The target is an ArsR family transcriptional regulator from the TACK group, possibly just one domain of it.

Target sequence: MNSELRERVLRELSKDEVLHVREILNRLNVPISALRQVLNEMVEEGLLERFSHGGYTFYRITAEGRSHLAGGASQGASSEAPDDEPSS

Starting nanobody, numbered sequentially along the chain: DVQLVESGGGLVQPGGSLRLSCAASGDTSRIYIMGWYRQAPGKQRELVATIALNGYPLYADSVKGRFTISRDNAKNTVYLQMNSLRPEDTAVYYCNALKYVAIFRWQDYWGQGTLVTVSS

Backbone model:
Amino acid sequence: MNSELRERVLRELSKDEVLHVREILNRLNVPISALRQVLNEMVEEGLLERFSHGGYTFYRITAEGRSHLAGGASQGASSEAPDDEPSS
Amino acid sequence: DVQLVESGGGLVQPGGSLRLSCAASGDTSRIYIMGWYRQAPGKQRELVATIALNGYPLYADSVKGRFTISRDNAKNTVYLQMNSLRPEDTAVYYCNALKYVAIFRWQDYWGQGTLVTVSS
């Protein structure tokens, strides 16, 4: 619903590729319900990947998510995109 | 393809301190989360602390204020400073690394553990 919030999420996860949900909440300073709704939608759209580790929930920006950022396409953030497995 | 080597365990008196280290070697690219877990005899392995690549730490409630996790990304090493140790902290401590392999595929790697005994 909130296109500004979606862009802010993509920008933060572009900087630090993987963030805990509480870290995202703190950076964006928005109601948790609004953030959860947007994050769920973005996972369903393939822009983010959600995973759990140690009982905590994390989000990672996907290659598709990066392609949605104006001026942020093709950046080599903190690591190479692991979705690419070229053989020879 | 990732090897984790822990060090720093030992015997210490209540109220004492220890610092654990865990160095990752091999193909360490895309290790986004490292951490420490522990297992006491007869108990389930439990999270102690994790730290993300950006340095953001998360702690189990039982260790907040006493333990500090940190990482040196250049050395692929994670540290756990354990202060104000109690007998209930006695456990084998395991280093963990979470590596991104492919979309929706994550791989956990574990060290062999280092024993911490807190006893007078």

Everything said here about binding comes from predicted structures, with no measurement behind it.

## Step 1: F104G

The binder's F104, in CDR3, rests against target E49 and hydrogen-bonds to it through the backbone. What happens when F104G removes the side chain?

Computed binding goes up, and this design becomes the parent for the next step. Glycine keeps the backbone bond, which suggests that the ring was dispensable beside the charged glutamate.

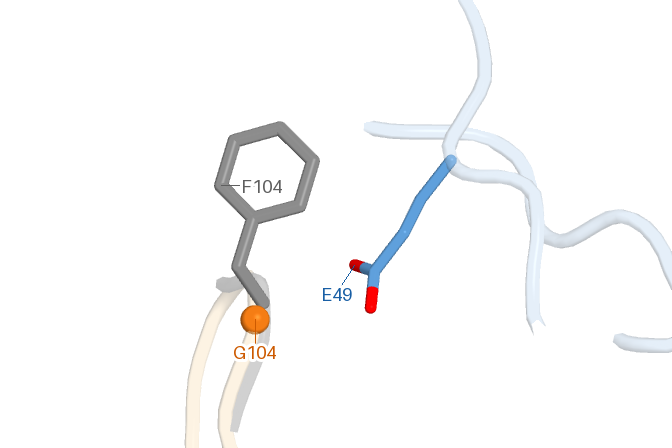
F104G beside target E49, with the old side chain gray, the new one orange and target residues blue. Here and below, any dashes link polar atoms that lie close in one sampled model; the text goes by what most predictions agree on, which may be fewer bonds.

## Step 2: Y100N

Also in CDR3, binder Y100 lies against target R60 and D84, hydrogen-bonding to R60 and to the D84 backbone. How does Y100N fare?

It brings a predicted loss, so the parent stays. Asparagine only grazes R60. Binder I103 also loses contact with target D84, and binder G104 loses its bond to target E49. A ring lying along the arginine may help hold the loop in place.

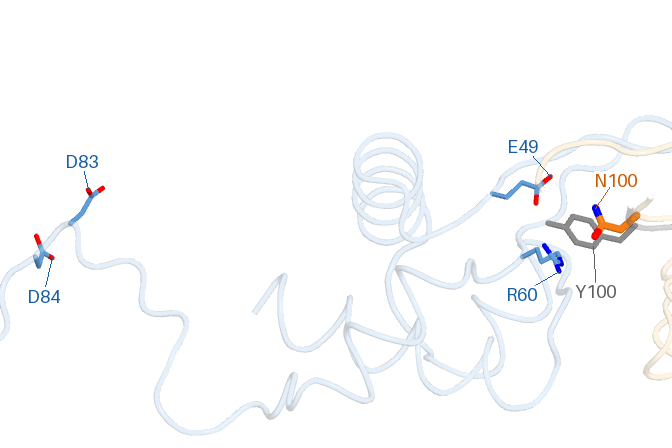
Y100N with target E49, R60, D83 and D84.

## Step 3: N54R/Y100R/A102I

In CDR2, binder N54 touches target D16 and hydrogen-bonds to E23. Binder Y100 meets target R60 and D84, while binder A102 touches target P86. What does N54R/Y100R/A102I do?

Computed binding goes down sharply, and the parent is kept. The complex cannot be modelled with confidence, leaving no new contacts to read. An arginine facing target R60 could be repelled, but any of the three replacements may be responsible.

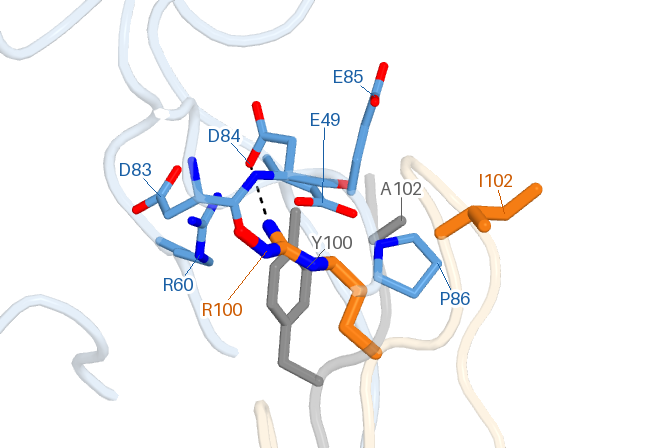
Y100R and A102I with target E49, R60 and D83 to P86.

## Step 4: N96Y/V101S

Within CDR3, binder N96 hydrogen-bonds to target H53, and binder V101 brushes target E85. Does N96Y/V101S help or hurt?

It is expected to hurt badly and is dropped. No reliable binding arrangement emerges. Tyrosine may be too large for the place where asparagine met the histidine, although the two replacements cannot be separated.

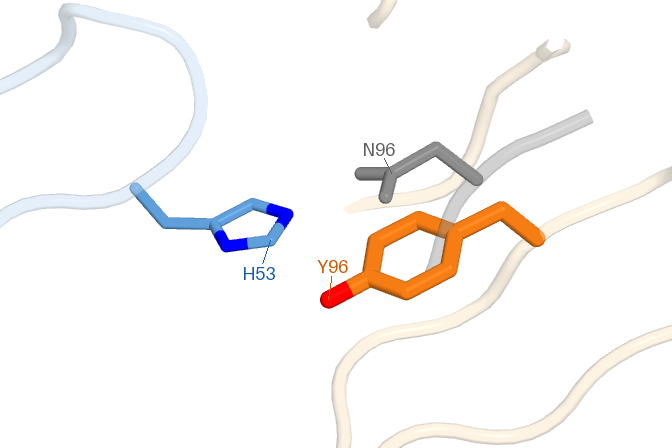
N96Y beside target H53.

## Step 5: Y100H/R105N

Binder Y100 still engages target R60 and D84, whereas binder R105, in CDR3, only skims target P86. What follows from Y100H/R105N?

The predicted effect is positive, and both replacements enter the parent. H100 lies against target R60 and now hydrogen-bonds to E49, while N105 has just a faint contact with E49. Histidine plausibly supplies the flat ring that asparagine lacked at 100, along with a well-placed polar group. Removing the charge at 105 may contribute too.

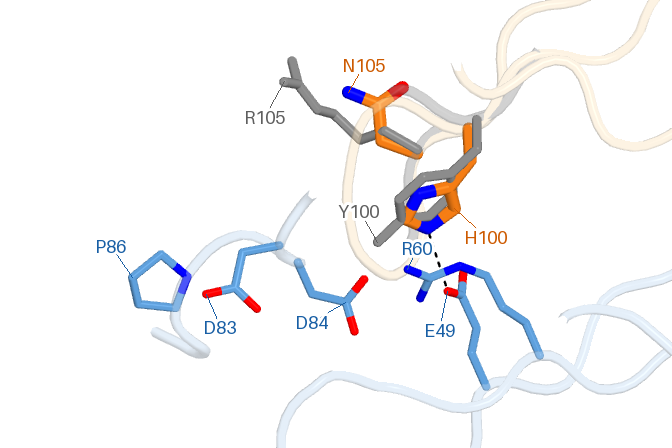
Y100H and R105N with target E49, R60, D83, D84 and P86.

## Step 6: N96V/L98I/G104K

In the binder's CDR3, N96 bonds to target H53, L98 sits against target F51 and H53, and the G104 backbone bonds to target E49. How does N96V/L98I/G104K compare?

The result is a large predicted loss, and the parent stands. K104 keeps the backbone bond, but V96 cannot hydrogen-bond through its side chain and I98 no longer reaches target F51.

Elsewhere, binder Y37 and N54 gain bonds to target H53 and D16, respectively, while binder I33, Y56 and Y59 each lose a contact. A poorer fit around target F51 and H53 may have shifted the whole interface.

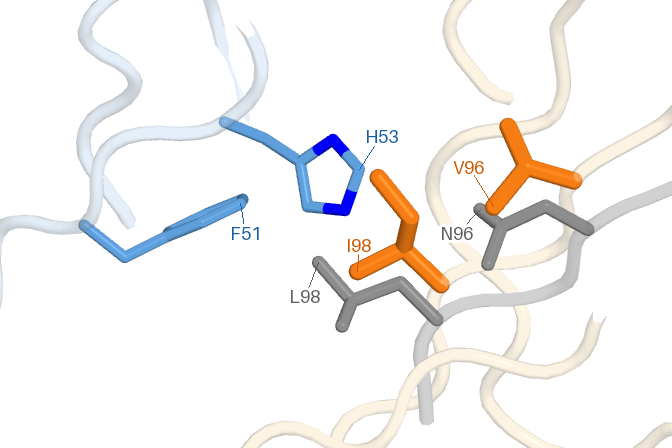
L98I and N96V with target F51 and H53.

## Step 7: Y56Q/G104L/D108Y

The binder's Y56, in CDR2, leans on target H20 and E23. Its G104 bonds to target E49, and its D108, in CDR3, lightly touches target H53. What is the effect of Y56Q/G104L/D108Y?

Computed binding goes far down, so none is carried forward. The binder's placement is too uncertain to interpret. Losing the ring against target H20 could matter, as could the added bulk in CDR3.

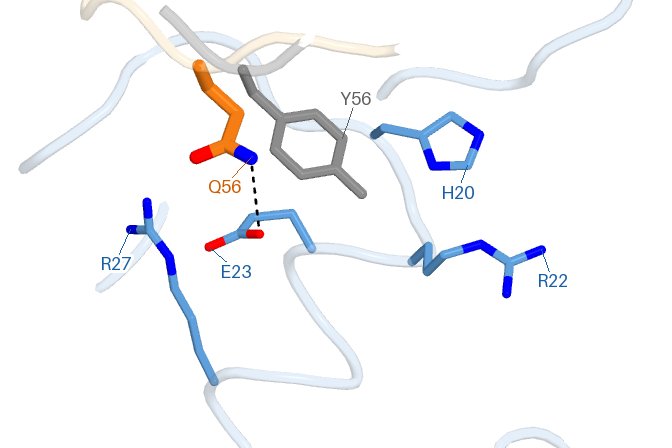
Y56Q with target H20, R22, E23 and R27.

## Step 8: I33R/N105G

Binder I33, in CDR1, nestles against target F51, H53 and F58, while binder N105 grazes target E49. Where does I33R/N105G lead?

The predicted effect is strongly negative, and the parent is unchanged. No trustworthy complex is obtained. Burying a long, charged side chain among those aromatic rings is the likelier problem, though glycine might also loosen CDR3.

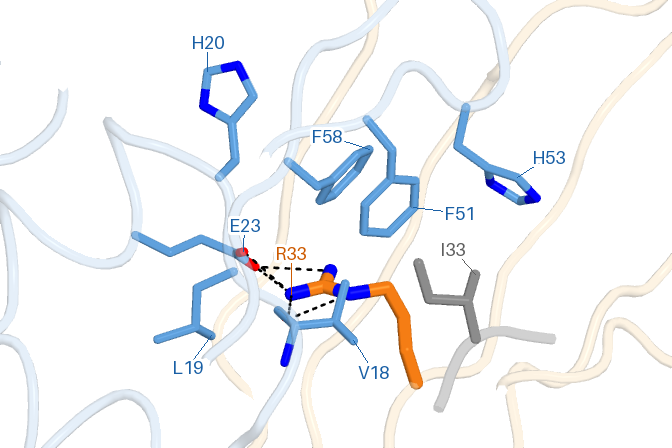
I33R amid target residues including F51, H53 and F58.

## Step 9: Y32L/A102D

In CDR1, binder Y32 touches target E17 and V18 and hydrogen-bonds to E17. Binder A102 is in marginal contact with target E49. What changes with Y32L/A102D?

Computed binding stays about level, and the parent is retained. L32 touches the same target residues without the hydrogen bond, and D102 remains marginal. Binder R30 gains a salt bridge to target E17, which may compensate. Binder Y37 also reaches target G54, while binder I103 leaves target D84.

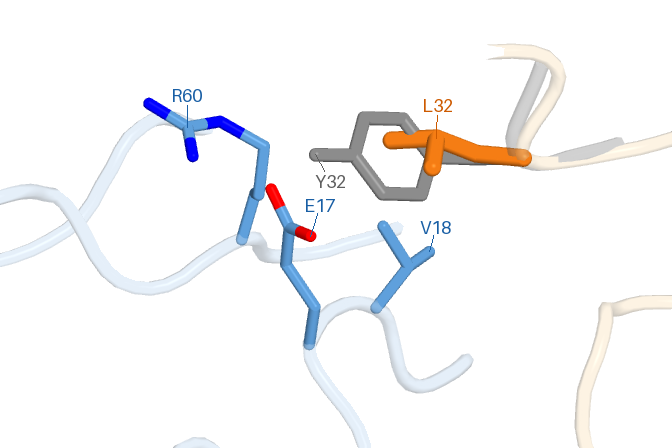
Y32L with target E17, V18 and R60.

## Step 10: L98M/I103F/G104S

Along CDR3, binder L98 contacts target F51 and H53, binder I103 contacts target T62 and D84, and binder G104 bonds to target E49. How does L98M/I103F/G104S turn out?

It is expected to hurt considerably and is set aside. Yet M98 keeps the same partners, S104 keeps the backbone bond, and F103 stays on target T62 while trading D84 for E49. These modest contact changes do not explain so large a loss.

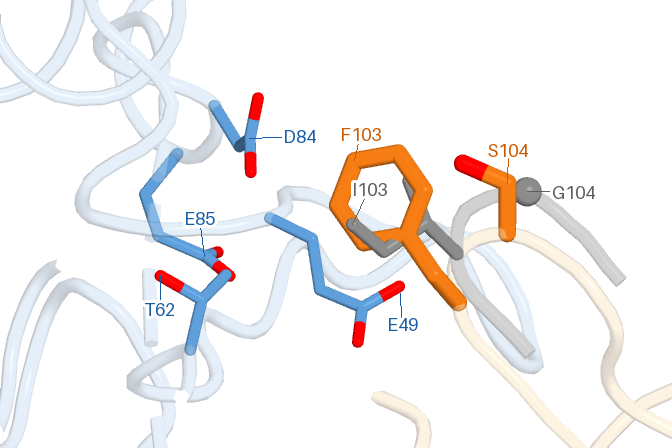
I103F and G104S with target E49, T62, D84 and E85.

## Step 11: I33V/G104L/D108Y

Binder I33 sits against target F51, H53 and F58. Binder G104 bonds to target E49, and binder D108 brushes target H53. What comes of I33V/G104L/D108Y?

A steep predicted loss leaves the parent in place, with no dependable model of the complex. Valine may underfill the aromatic patch. However, G104L/D108Y also appeared in step 7 with the same outcome, so suspicion falls on that pair.

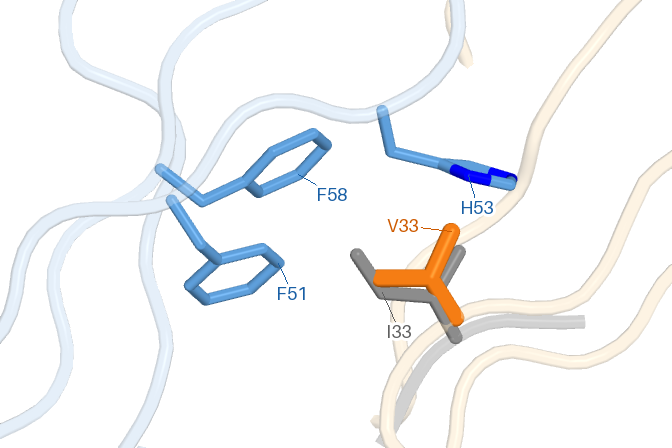
I33V with target F51, H53 and F58.

## Step 12: N54S/G104N

Binder N54 touches target D16 and bonds to E23, while binder G104 bonds to target E49. Does N54S/G104N alter the prediction?

The predicted effect is neutral, so the parent stays. Both new residues preserve those contacts, though binder I103 loses target D84. A small polar side chain appears sufficient at 54, and 104 seems able to accept something other than glycine.

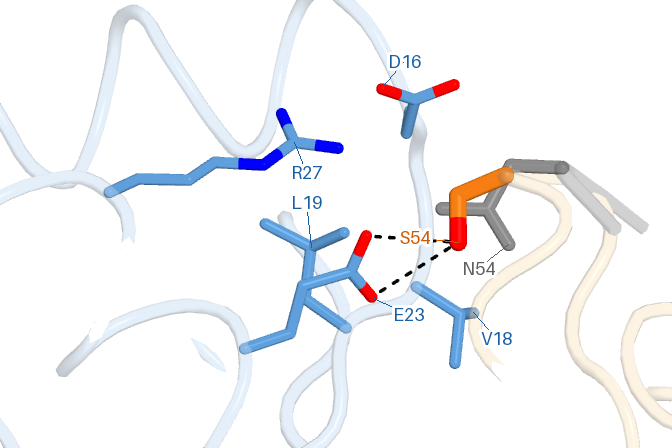
N54S with target residues including D16 and E23.

## Step 13: Y56Q/W106R

Binder Y56 rests on target H20 and E23. Binder W106, in CDR3, spreads across target E49, F51 and R60 and hydrogen-bonds to E49. What does Y56Q/W106R bring?

Computed binding goes down heavily, and neither replacement is kept. Q56 stays on target E23 but loses H20. R106 forms a salt bridge with target E49 and still touches F51, but loses R60.

Binder I33 and Y37 gain contacts, while binder N54, Y59 and H100 lose their hydrogen bonds to the target. The salt bridge apparently cannot make up for the missing aromatic surfaces, though each replacement's share is unknown.

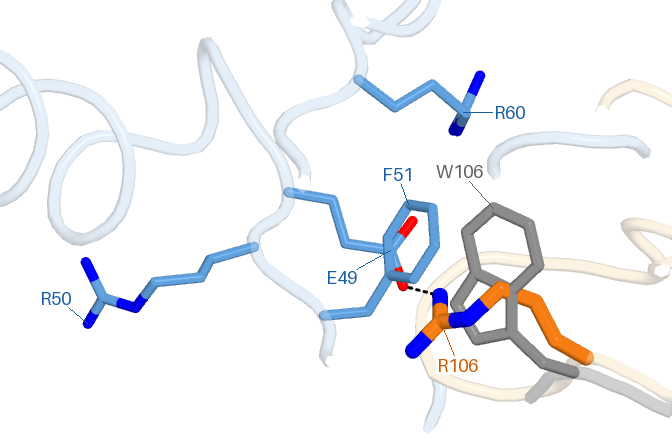
W106R with target E49, R50, F51 and R60.

## Step 14: I33L

Binder I33 meets target F51, H53 and F58. What if I33L moves the branch point of its side chain?

Computed binding is essentially unchanged, and the parent keeps isoleucine. Leucine touches target H53 and F58 but not F51. The patch seems to tolerate a different shape when size and hydrophobicity are preserved.

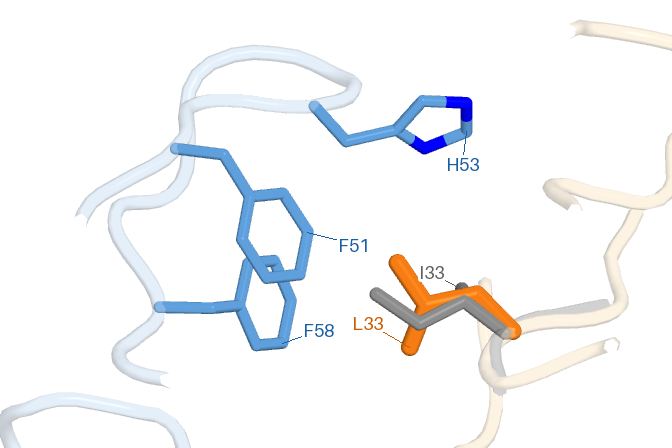
I33L with target F51, H53 and F58.

## Step 15: Y59S/L98E

The backbone of binder Y59, in CDR2, hydrogen-bonds to the target's Y56, and binder L98 lies against target F51 and H53. How does Y59S/L98E perform?

Its predicted effect is heavily negative, and it is discarded. S59 preserves the backbone bond. E98 still touches target H53 and gains a hydrogen bond to it, but loses F51. Putting a charge in this hydrophobic spot is the probable cost, although Y59S is not tested alone.

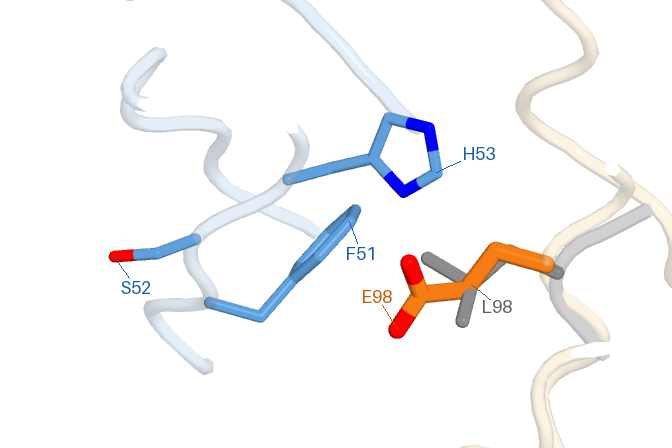
L98E with target F51, S52 and H53.

## Step 16: A52L/N54S/Q107R

Neither binder A52, in CDR2, nor binder Q107, in CDR3, has a steady target contact. Binder N54 meets target D16 and E23. What results from A52L/N54S/Q107R?

There is a predicted gain, and all three join the parent. L52 reaches target V18, L19 and F58, S54 keeps the asparagine's contacts, and R107 has no steady partner. Binder R30 gains a salt bridge to target D84, while binder I33 leaves target H53 and binder I103 leaves target D84.

Leucine filling a hydrophobic gap is the most plausible explanation, since N54S was part of a neutral pair in step 12. No variant isolates it, however.

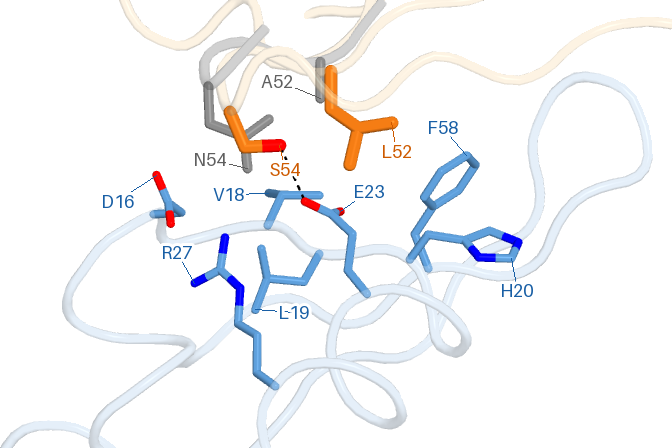
N54S and A52L with target residues including D16, V18, L19, E23 and F58.

## Step 17: V101I

Binder V101 now just skims target D84. What does the extra carbon of V101I do?

The predicted effect is negligible, and the parent stays. Isoleucine makes no lasting target contact, so this position probably contributes little to the interface.

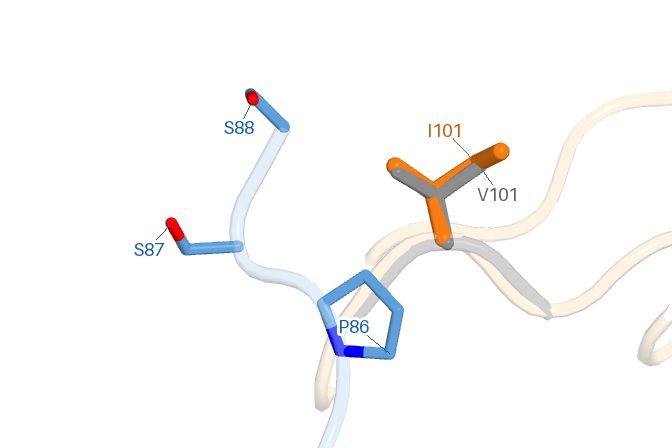
V101I with target P86, S87 and S88.

## What this target wants

The best design comes from step 16 and carries A52L/N54S/Y100H/F104G/R105N/Q107R. It shows a large predicted gain over the start, with moderate confidence in the modelled interface.

Final sequence: DVQLVESGGGLVQPGGSLRLSCAASGDTSRIYIMGWYRQAPGKQRELVATILLSGYPLYADSVKGRFTISRDNAKNTVYLQMNSLRPEDTAVYYCNALKHVAIGNWRDYWGQGTLVTVSS

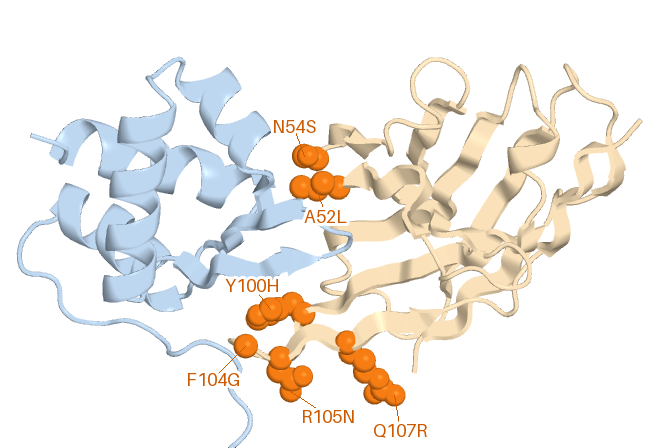
The final complex, with the target pale blue, the binder pale orange and the side chains that differ from the start as orange spheres.

The predictions favor hydrophobic cover for the target's strands. On the binder, that means leucine at 52 against target V18, L19 and F58, isoleucine or leucine at 33 against target F58, and leucine at 98 against target F51 and H53. Binder L47 and L58, never varied, cover the target's Y56.

Around target E49 and R60, they favor rings that can also hydrogen-bond, as binder H100 and W106 do. Binder 104 bonds through its backbone, and glycine or asparagine appears to suit it. Elsewhere, the favored design keeps binder Y56 against target H20, a small polar residue at binder 54 for target E23, and binder N96 and D108 bonded to target H53.

The predictions argue against asparagine at binder 100. More tentatively, because the replacements came in groups, they disfavor charge at binder 33 or 98, giving up N96 or the rings at 56 and 106, and combining bulky residues at 104 and 108.